The target is a bacterial enamine/imine deaminase.

Target sequence: MEFDRELISNGNPMEAVVGFSRAVRVGPFIAVGGTAPVGADGKTVGVGDVAAQTRQCIEIIKAALEQAGSGLHDVVRTRIILTDINNWKAAIDVRKDYFRDVRPVDTIMAIDRFVNPEWLIEIEADAVIADWAG

Starting antibody Fv, with the heavy and light chains each numbered sequentially: VH: DVQLQESGPSLVKPSQTLSLTCSVTGDTSKIGVLSWIRKFPGNRLEYMGFVMYDGFTLYNPSLKSRISITRDTSKNQYYLDLNSVTTEDTATYYCANYKGEYWGQGTLVTVSA VL: DIVLTQSPATLSVTPGNSVSLSCRASQSVNKSLHWYQQKSHESPRLLIKYATKSVSGIPSRFSGSGSGTDFTLSINSVETEDFGMYFCQQSNFLPPTFGGGTKLEIK

Computed backbone of the complex, before any changes:
């Protein structure tokens, strides 16, 4: 069986420069890349506010999934990456608003820093389209 | 709502530098990557290059020794410089966001002795 | 550079009829193929992004299909305001490139 492959873009020219996509769908499977809390102008949304940044990350993930013909309801895995582990509860509270009924598996961890020091969080997600018709 | 408008000279002599400005008004947060595109006589479009919100630039290789795209974020202005022009550079010049959602009205630049 | 070949060069149609415009890429551009309309003395207007995705404010009679190397813009029930030039553009490879255009004119 051979699944089709679709590259999902959000219009970031660095996708072509570096060789990455907003998301990649292969058949029913969708991988959504590490997602920083940025606006359309590349500026950080919610500087100093981890809850606002978490919401922005999930909204970007949601948009990418919708472009792939899916939605948050198909998410099977999230990974929450923080710069301060003490923010885990604030991030999880926002995540709960989006995923309470979907209940994807999760990893939450902290790292030293992101390339932009204003980013308190990045999120990545995997999804599987449950009613995939081929 | 965001608007883009090109400005600059309409006539440039061969060997000179063509310099244009793209002014952005309205909701400037809608513009993260600014592109320059030109349309030659005969309806051929050429992508010239872009500048990103962090200052990263990329130029069409056919122009890279002659082109410079810069910006002044305090003025919400973007600039195109094309050095050593010839009559082959006669075109209508547009600025647009990279996604192609917003375009300026275009400005015709004629290169003629 | 990726060459986009548009056909036909000119397409004559009676208003009310439907048409299809072709764009063929010299190698696969996945779905990173976009369609623009440009009327006389106007700037290009984005009609379809990523081969098939609608653009806010564009009439539903415009639709796109295709992936890889072969792409189609369809206009159902052409209206008089639709006459003008149509261009495809790819963004999968740098530099982005445009097709040579199709002129849609009244029959």
């Amino acid at each position: 069986m051979e699944f089709d492959r679709e590259l999902i873009s959000n219009g970031n020219p660095m996708e072509a420069v570096v060789g990455f996509s907003r998301a990649v769908r292969v058949g029913p499977f969708i991988a959504v890349g590490g997602t920083a809390p940025v606006g359309a102008d590349g500026k950080t949304v919610g500087v100093g506010d981890v809850a606002a940044q978490t919401r922005q990350c999930i909204e970007i993930i949601k948009a990418a999934l919708e472009q792939a013909g899916s939605g948050l309801h198909d998410v099977v895995r999230t990974r929450i990456i923080l710069t301060d582990i003490n923010n885990w509860k604030a991030a999880i509270d926002v995540r709960k608003d989006y995923f309470r009924d979907v209940r994807p598996v999760d990893t939450i961890m902290a790292i030293d820093r992101f390339v932009n020091p204003e980013w308190l969080i990045e999120i990545e997600a995997d999804a599987v389209i449950a009613d995939w018709a081929g | 709502d965001v608007q883009l408008q090109e400005s600059g000279p309409s006539l440039v002599k061969p060997s000179q530098t063509l310099s244009l400005t793209c002014s952005v008004t309205g909701d400037t947060s809608k513009i993260g990557v600014l592109s320059w595109i030109r349309k030659f006589p005969g309806n051929r479009l050429e992508y010239m290059g872009f500048v990103m919100y962090d200052g990263f630039t990329l130029y069409n290789p056919s122009l890279k020794s002659r082109i410079s795209i810069t910006r002044d974020t305090s003025k919400n202005q973007y600039y195109l410089d094309l050095n050593s022009v010839t009559t082959e550079d006669t075109a209508t010049y547009y600025c647009a966001n990279y996604k192609g959602e917003y375009w300026g009205q275009g400005t015709l630049v004629t290169v003629s002795a | 550079d990726i060459v986009l070949t548009q056909s036909p060069a000119t397409l004559s149609v009676t208003p009310g009829n439907s048409v299809s415009l072709s764009c063929r890429a010299s190698q696969s551009v996945n779905k990173s193929l976009h369609w623009y309309q440009q009327k006389s003395h106007e700037s290009p207007r984005l009609l379809i992004k990523y081969a098939t995705k609608s653009v806010s404010g564009i009439p539903s009679r415009f639709s796109g299909s295709g992936s890889g190397t072969d792409f189609t813009l369809s206009i159902n029930s052409v209206e008089t305001e639709d006459f003008g030039m149509y261009f495809c553009q790819q963004s999968n490879f740098l530099p982005p490139t445009f097709g040579g255009g199709t002129k849609l004119e009244i029959k």

All structures and binding outcomes described here come from computation, and none has been measured.

The first trial combines heavy Phe50Leu, light Asn30Lys and light Leu94Asn, and it scores far below the starting design, which serves as the template. In the template, heavy Phe50 rests against target Pro13, light Asn30 against target Leu7, and light Leu94 against target Ala16 and Val17. The variant has no reliable predicted placement, so its contacts are unknown. Removing a ring and putting charged or polar groups beside nonpolar surfaces could each cost something, and none of the replacements can be singled out.

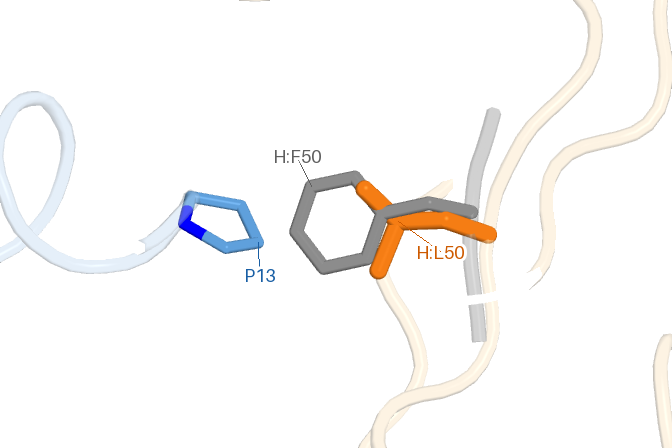
Heavy Phe50Leu beside target Pro13, with the old side chain in gray, the new one in orange and target residues in blue. Only one of the repeated predictions is pictured each time, with dashes for its possible hydrogen bonds; only those that persist from model to model count as bonds in the text.

Heavy Phe50Trp, tried alone, is predicted to diminish binding. The larger CDR-H2 ring keeps the contact with target Pro13 and also reaches target Val17. However, heavy Phe56 loses its own contact with that valine, and heavy Tyr53 loses target Asp41. The tryptophan seems to gain its reach at the expense of its neighbors.

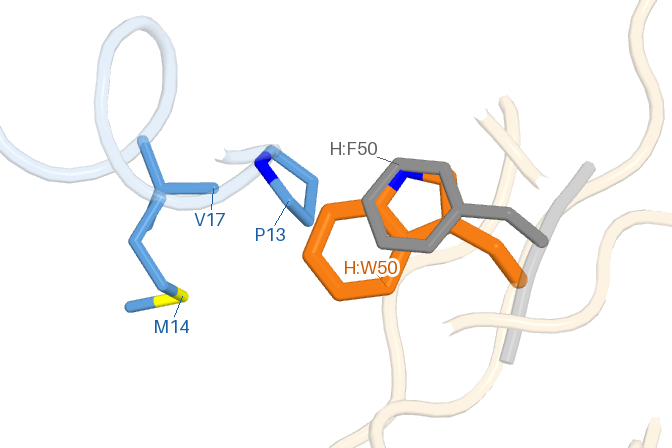
Heavy Phe50Trp with target Pro13, Met14 and Val17.

Together, heavy Val33Met, heavy Phe56Trp and light Leu94Ile score far below the template. The original residues cover one nonpolar stretch of the target: heavy Val33 meets Pro13, heavy Phe56 meets Met14 and Val17, and light Leu94 meets Ala16 and Val17. No dependable complex emerges for the variant. All the replacements are hydrophobic, which suggests that size and shape matter here as well as oiliness.

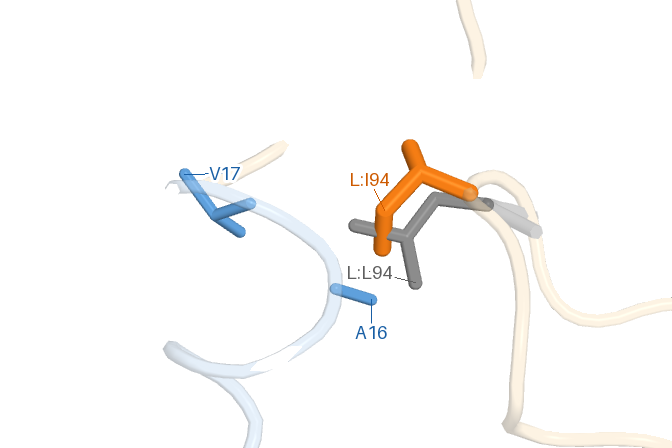
Light Leu94Ile with target Ala16 and Val17.

Heavy Val33Thr is predicted to be harmless, scoring about level with the template. Threonine has nearly the shape of valine, with a hydroxyl in place of a methyl, and it lies against target Pro13 from CDR-H1 just as valine does. Heavy Tyr53 loses touch with target Asp41 at no evident cost. With nothing gained, the template keeps its valine.

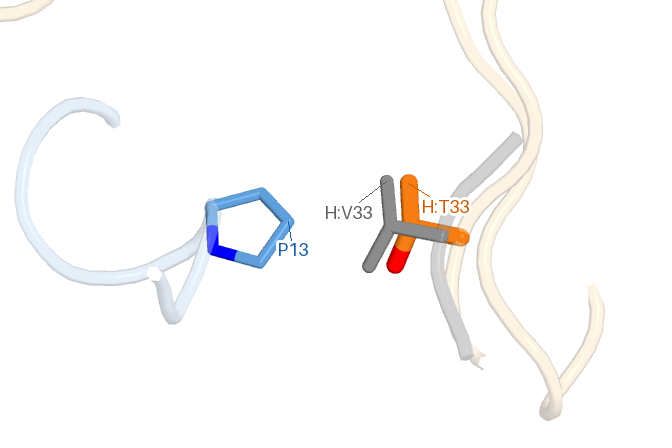
Heavy Val33Thr next to target Pro13.

The next trial, heavy Met52Trp, is predicted to be very harmful. The CDR-H2 methionine fits against target Pro13 and Met14, whereas the tryptophan variant cannot be placed on the target with confidence. A plausible reading is that a slender, flexible chain can follow this surface and a broad, rigid ring cannot.

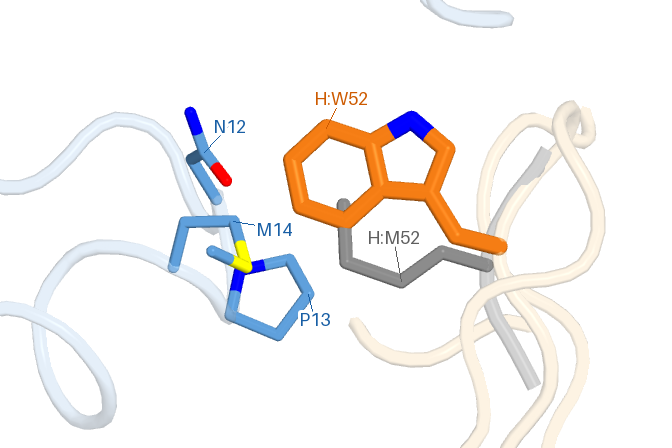
Heavy Met52Trp with target Asn12, Pro13 and Met14.

Heavy Val33Thr returns alongside heavy Lys99Gln and light Pro96Val, and the combination is predicted to boost binding. In CDR-H3, heavy Lys99 touches target Gly11 and hydrogen bonds to the backbone of target Asn10. Glutamine stays against Gly11 and bonds to that residue's backbone instead, and its neutral amide may be easier to bury than a charged amine. Heavy Thr33 still meets target Pro13, while light position 96 has no lasting target contact as either residue. Since the threonine made no difference alone, the gain probably involves one or both of the other replacements. All three enter the template.

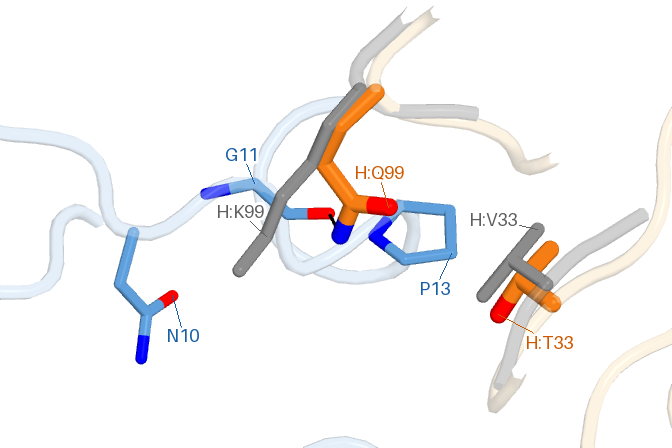
Heavy Lys99Gln and heavy Val33Thr with target Asn10, Gly11 and Pro13.

Against this new template, heavy Tyr53Arg is predicted to be harmful. The CDR-H2 tyrosine lies over target Asp41 and Gly42 in a loop. Arginine might look like a natural partner for the aspartate, but it hydrogen bonds to the backbone of Asp41 and forms no salt bridge. The ring's packing disappears, as does that of heavy Gln99 against target Gly11, and the new bond apparently cannot compensate.

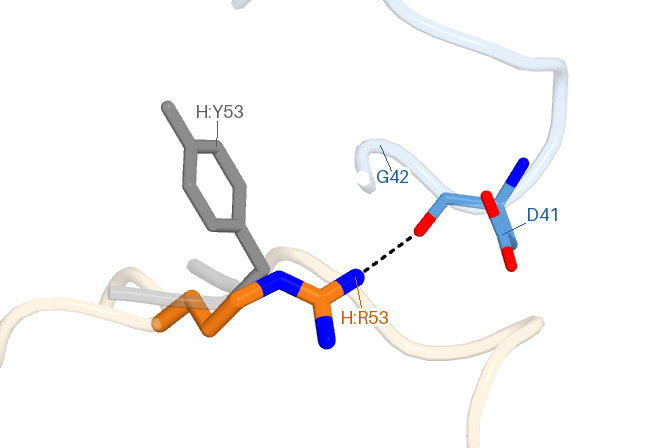
Heavy Tyr53Arg beside target Asp41 and Gly42.

At the same position, heavy Tyr53His scores about the same as the template. Histidine gives up the contact with target Asp41, but stays against target Gly42 and hydrogen bonds to its backbone. Set beside the arginine result, this suggests that the loop suits a flat ring, which can lie close where glycine leaves the backbone exposed. Tyrosine is retained.

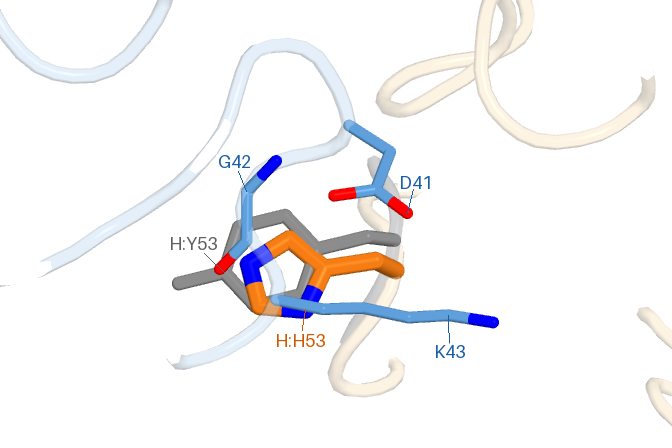
Heavy Tyr53His with target Asp41, Gly42 and Lys43.

Pairing heavy Leu34Val with light Tyr50Asn is predicted to be helpful. Light Tyr50, in CDR-L2, presses against target Ser9 and hydrogen bonds both to it and to the backbone of target Gly11. Asparagine only grazes target Ser9 and Gln67, and heavy position 34 has no steady contact with the target before or after. The contacts therefore do not explain the gain, and the two replacements are not tested separately. Both are carried forward.

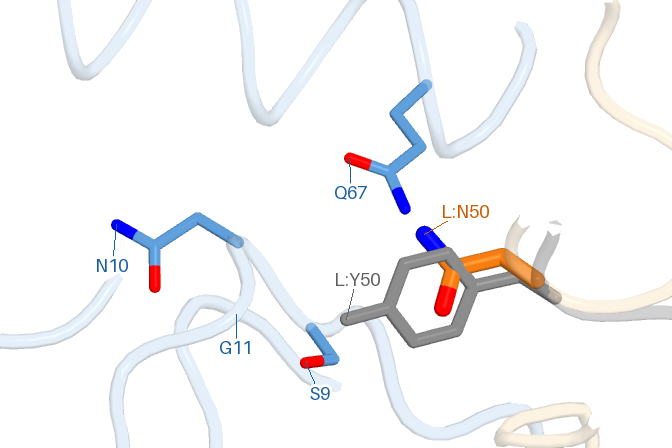
Light Tyr50Asn with target Ser9, Asn10, Gly11 and Gln67.

With heavy Met52Val and heavy Tyr98Arg, the design scores far below the template. Heavy Met52 normally covers target Pro13 and Met14, and heavy Tyr98 in CDR-H3 covers target Gly11 and Pro13. The variant's position on the target is too uncertain to read. Shortening one side chain and swapping the other for a charged one may strip away much of the proline's nonpolar surroundings, though their shares of the loss are unknown.

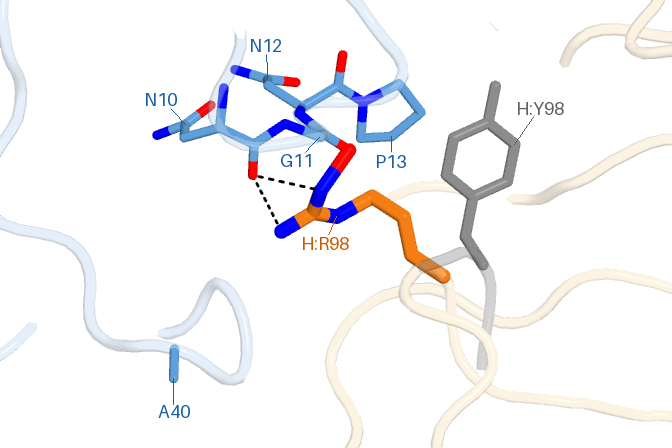
Heavy Tyr98Arg with target Asn10, Gly11, Asn12, Pro13 and Ala40.

Light Asn30Leu is predicted to diminish binding. Both side chains reach from CDR-L1 to target Leu7, and a leucine pair would seem a reasonable match, so the listed contact does not account for the drop. One possibility is that the asparagine's amide suits the polar backbone of this target strand, to which a leucine side chain cannot hydrogen bond.

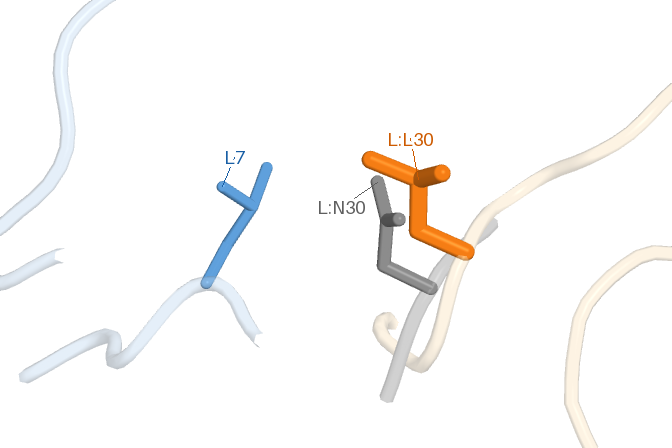
Light Asn30Leu next to target Leu7.

Heavy Ser29Lys with heavy Gly32Phe, both in CDR-H1, is predicted to be very harmful. Heavy Ser29 makes a backbone-to-backbone hydrogen bond with target Asp41, which gives way to a faint touch with lysine. Heavy Gly32 only skims target Ala40 and Asp41, while phenylalanine settles against target Asp41 and Gly42. The added bulk may push the two loops out of register, although either replacement could be responsible.

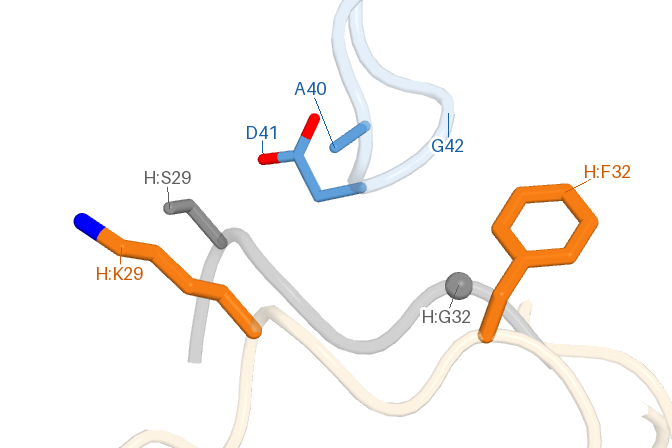
Heavy Gly32Phe and heavy Ser29Lys with target Ala40, Asp41 and Gly42.

Light Asn92Met scores above the template. The CDR-L3 asparagine hardly reaches target Leu7 and Ala16, whereas methionine makes real contact with Leu7. A longer, flexible, nonpolar side chain probably fills a gap beside the leucine. Because this replacement is made alone, the gain can be credited to it, and it joins the template. In the updated model, light Asn30 hydrogen bonds to the backbone of target Arg5 and Leu7.

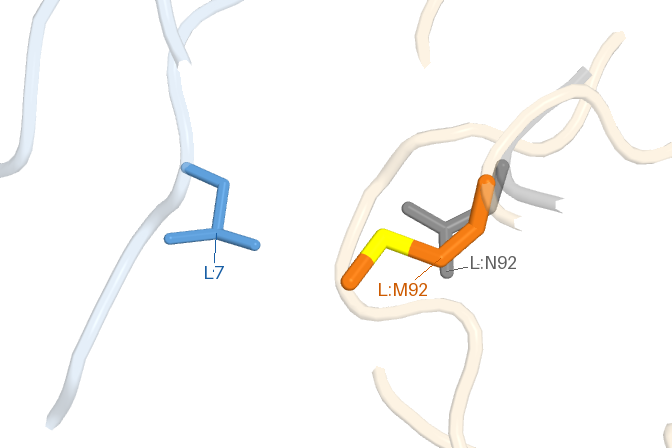
Light Asn92Met beside target Leu7.

A trial of heavy Gly32Pro, light Asn30Tyr and light Asn50Lys is predicted to diminish binding sharply. Some contacts are added: heavy Pro32 and Ser29 lean against target Asp41, and light Lys50 touches target Ser9 while hydrogen bonding to its backbone and to target Gln67. Light Tyr30 keeps target Leu7 but lacks the asparagine's backbone bonds. Elsewhere, heavy Tyr98 leaves target Gly11, light Lys31 leaves target Glu6, and light Lys53 loses its bond to the backbone of target Gln67. The new contacts appear to be poor payment for this widespread disturbance.

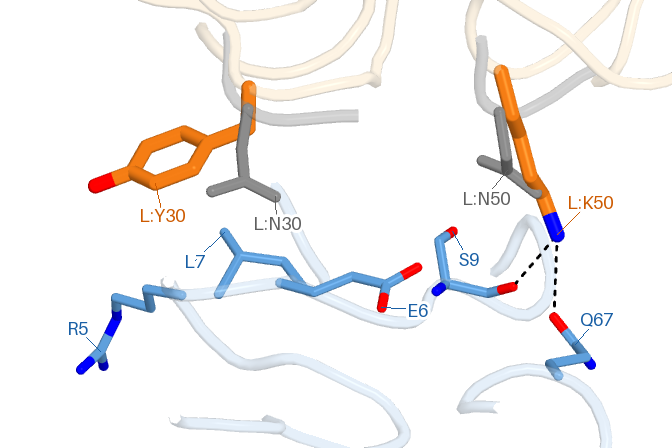
Light Asn30Tyr and light Asn50Lys with target Arg5, Glu6, Leu7, Ser9 and Gln67.

Light Asn30Ser, Asn50Tyr and Leu94Ala together score below the template. Light Ser30 still touches target Leu7 but makes no bonds to the strand's backbone. The restored light Tyr50 regains its contact with target Ser9 and its bond to the backbone of target Gly11. Light Ala94 reaches target Ala16 but falls short of Val17, which heavy Leu58 now meets. Heavy Gln99 no longer rests against target Gly11, and light Lys31 and Lys53 again lose their respective links to target Glu6 and Gln67. The smaller side chains may underfill their sites, but the cause cannot be isolated.

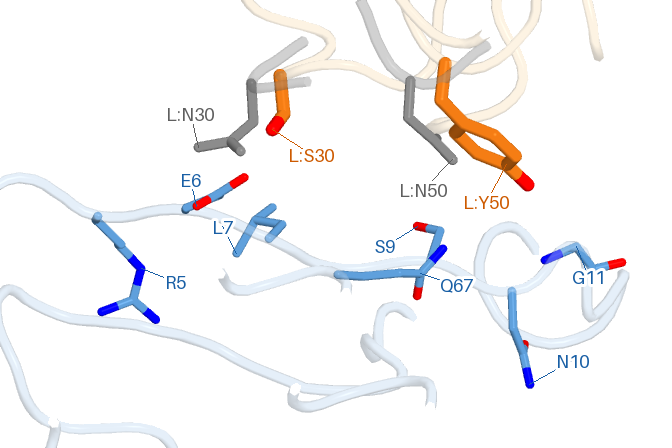
Light Asn30Ser and light Asn50Tyr with target Arg5, Glu6, Leu7, Ser9, Asn10, Gly11 and Gln67.

Combining heavy Thr33Ile with heavy Tyr53Arg is predicted to be very harmful. Isoleucine keeps the contact with target Pro13, but heavy Met52 loses its own, perhaps through crowding. Arginine abandons the tyrosine's place over target Asp41 and Gly42 and lies against target Lys43, bringing positive charges together. Arginine also scored lower on an earlier template, so it probably contributes, and the isoleucine may add to the loss.

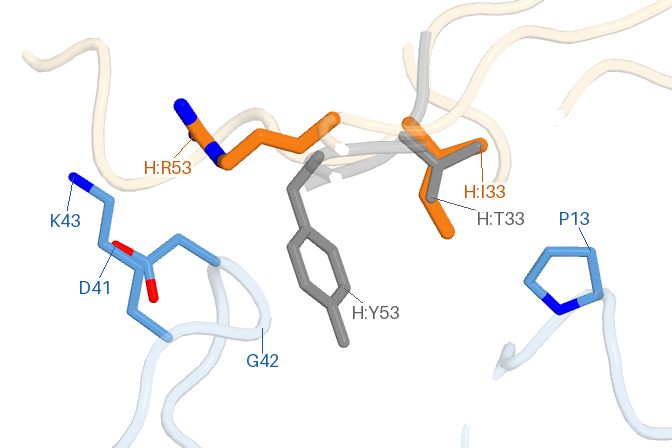
Heavy Tyr53Arg and heavy Thr33Ile with target Pro13, Asp41, Gly42 and Lys43.

Heavy Tyr98Asp scores far below the template. Tyrosine spans target Gly11 and Pro13, while aspartate touches only the proline. Next door, heavy Gln99 shifts its hydrogen bond from the backbone of target Gly11 to that of Asn10. The likely cost lies in losing a broad ring and placing a charge against a nonpolar residue, which would also fit the earlier variant carrying arginine here.

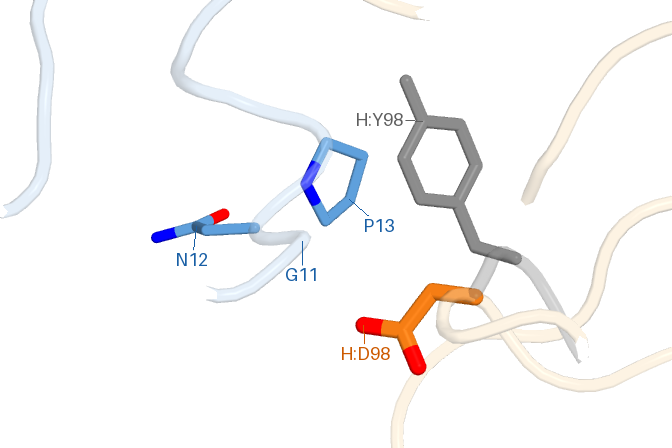
Heavy Tyr98Asp with target Gly11, Asn12 and Pro13.

The best design overall is the template that carries heavy Val33Thr, Leu34Val and Lys99Gln with light Tyr50Asn, Asn92Met and Pro96Val. It scores far above the starting design, and its interface is predicted with confidence.

Final sequence: VH: DVQLQESGPSLVKPSQTLSLTCSVTGDTSKIGTVSWIRKFPGNRLEYMGFVMYDGFTLYNPSLKSRISITRDTSKNQYYLDLNSVTTEDTATYYCANYQGEYWGQGTLVTVSA VL: DIVLTQSPATLSVTPGNSVSLSCRASQSVNKSLHWYQQKSHESPRLLIKNATKSVSGIPSRFSGSGSGTDFTLSINSVETEDFGMYFCQQSMFLPVTFGGGTKLEIK

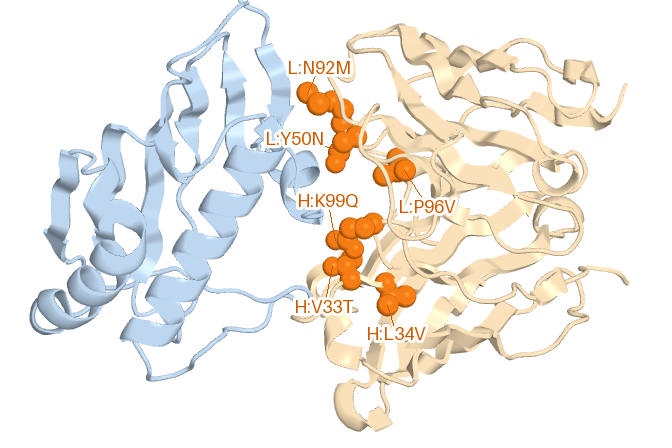
The whole final complex, with the target in pale blue, the binder in pale orange and side chains that differ from the start as orange spheres.

The predictions favor a close, largely nonpolar fit around target Pro13, Met14, Ala16 and Val17. Heavy Phe50, Met52, Phe56 and Tyr98 supply rings and a flexible chain, light Leu94 adds an aliphatic side chain, and a small branched residue, valine or threonine, suits heavy position 33. At target Gly11, the favored design offers the neutral amide of heavy Gln99.

Along the target strand from Arg5 to Leu7, the predictions favor a nonpolar partner for the leucine, light Met92, and a polar partner for the backbone, light Asn30. Light Lys31 sits against target Glu6, and light Lys53 bonds to the backbone of target Gln67. The target loop at Asp41 and Gly42 is best matched by tyrosine or histidine at heavy position 53, with the backbone bond from heavy Ser29 intact and, less certainly, glycine kept at heavy position 32.

The predictions disfavor tryptophan at heavy positions 50 and 52, arginine at heavy 53, a charge in place of heavy Tyr98, and leucine at light 30. More broadly, they favor filling an open gap over adding contacts that displace those already in place.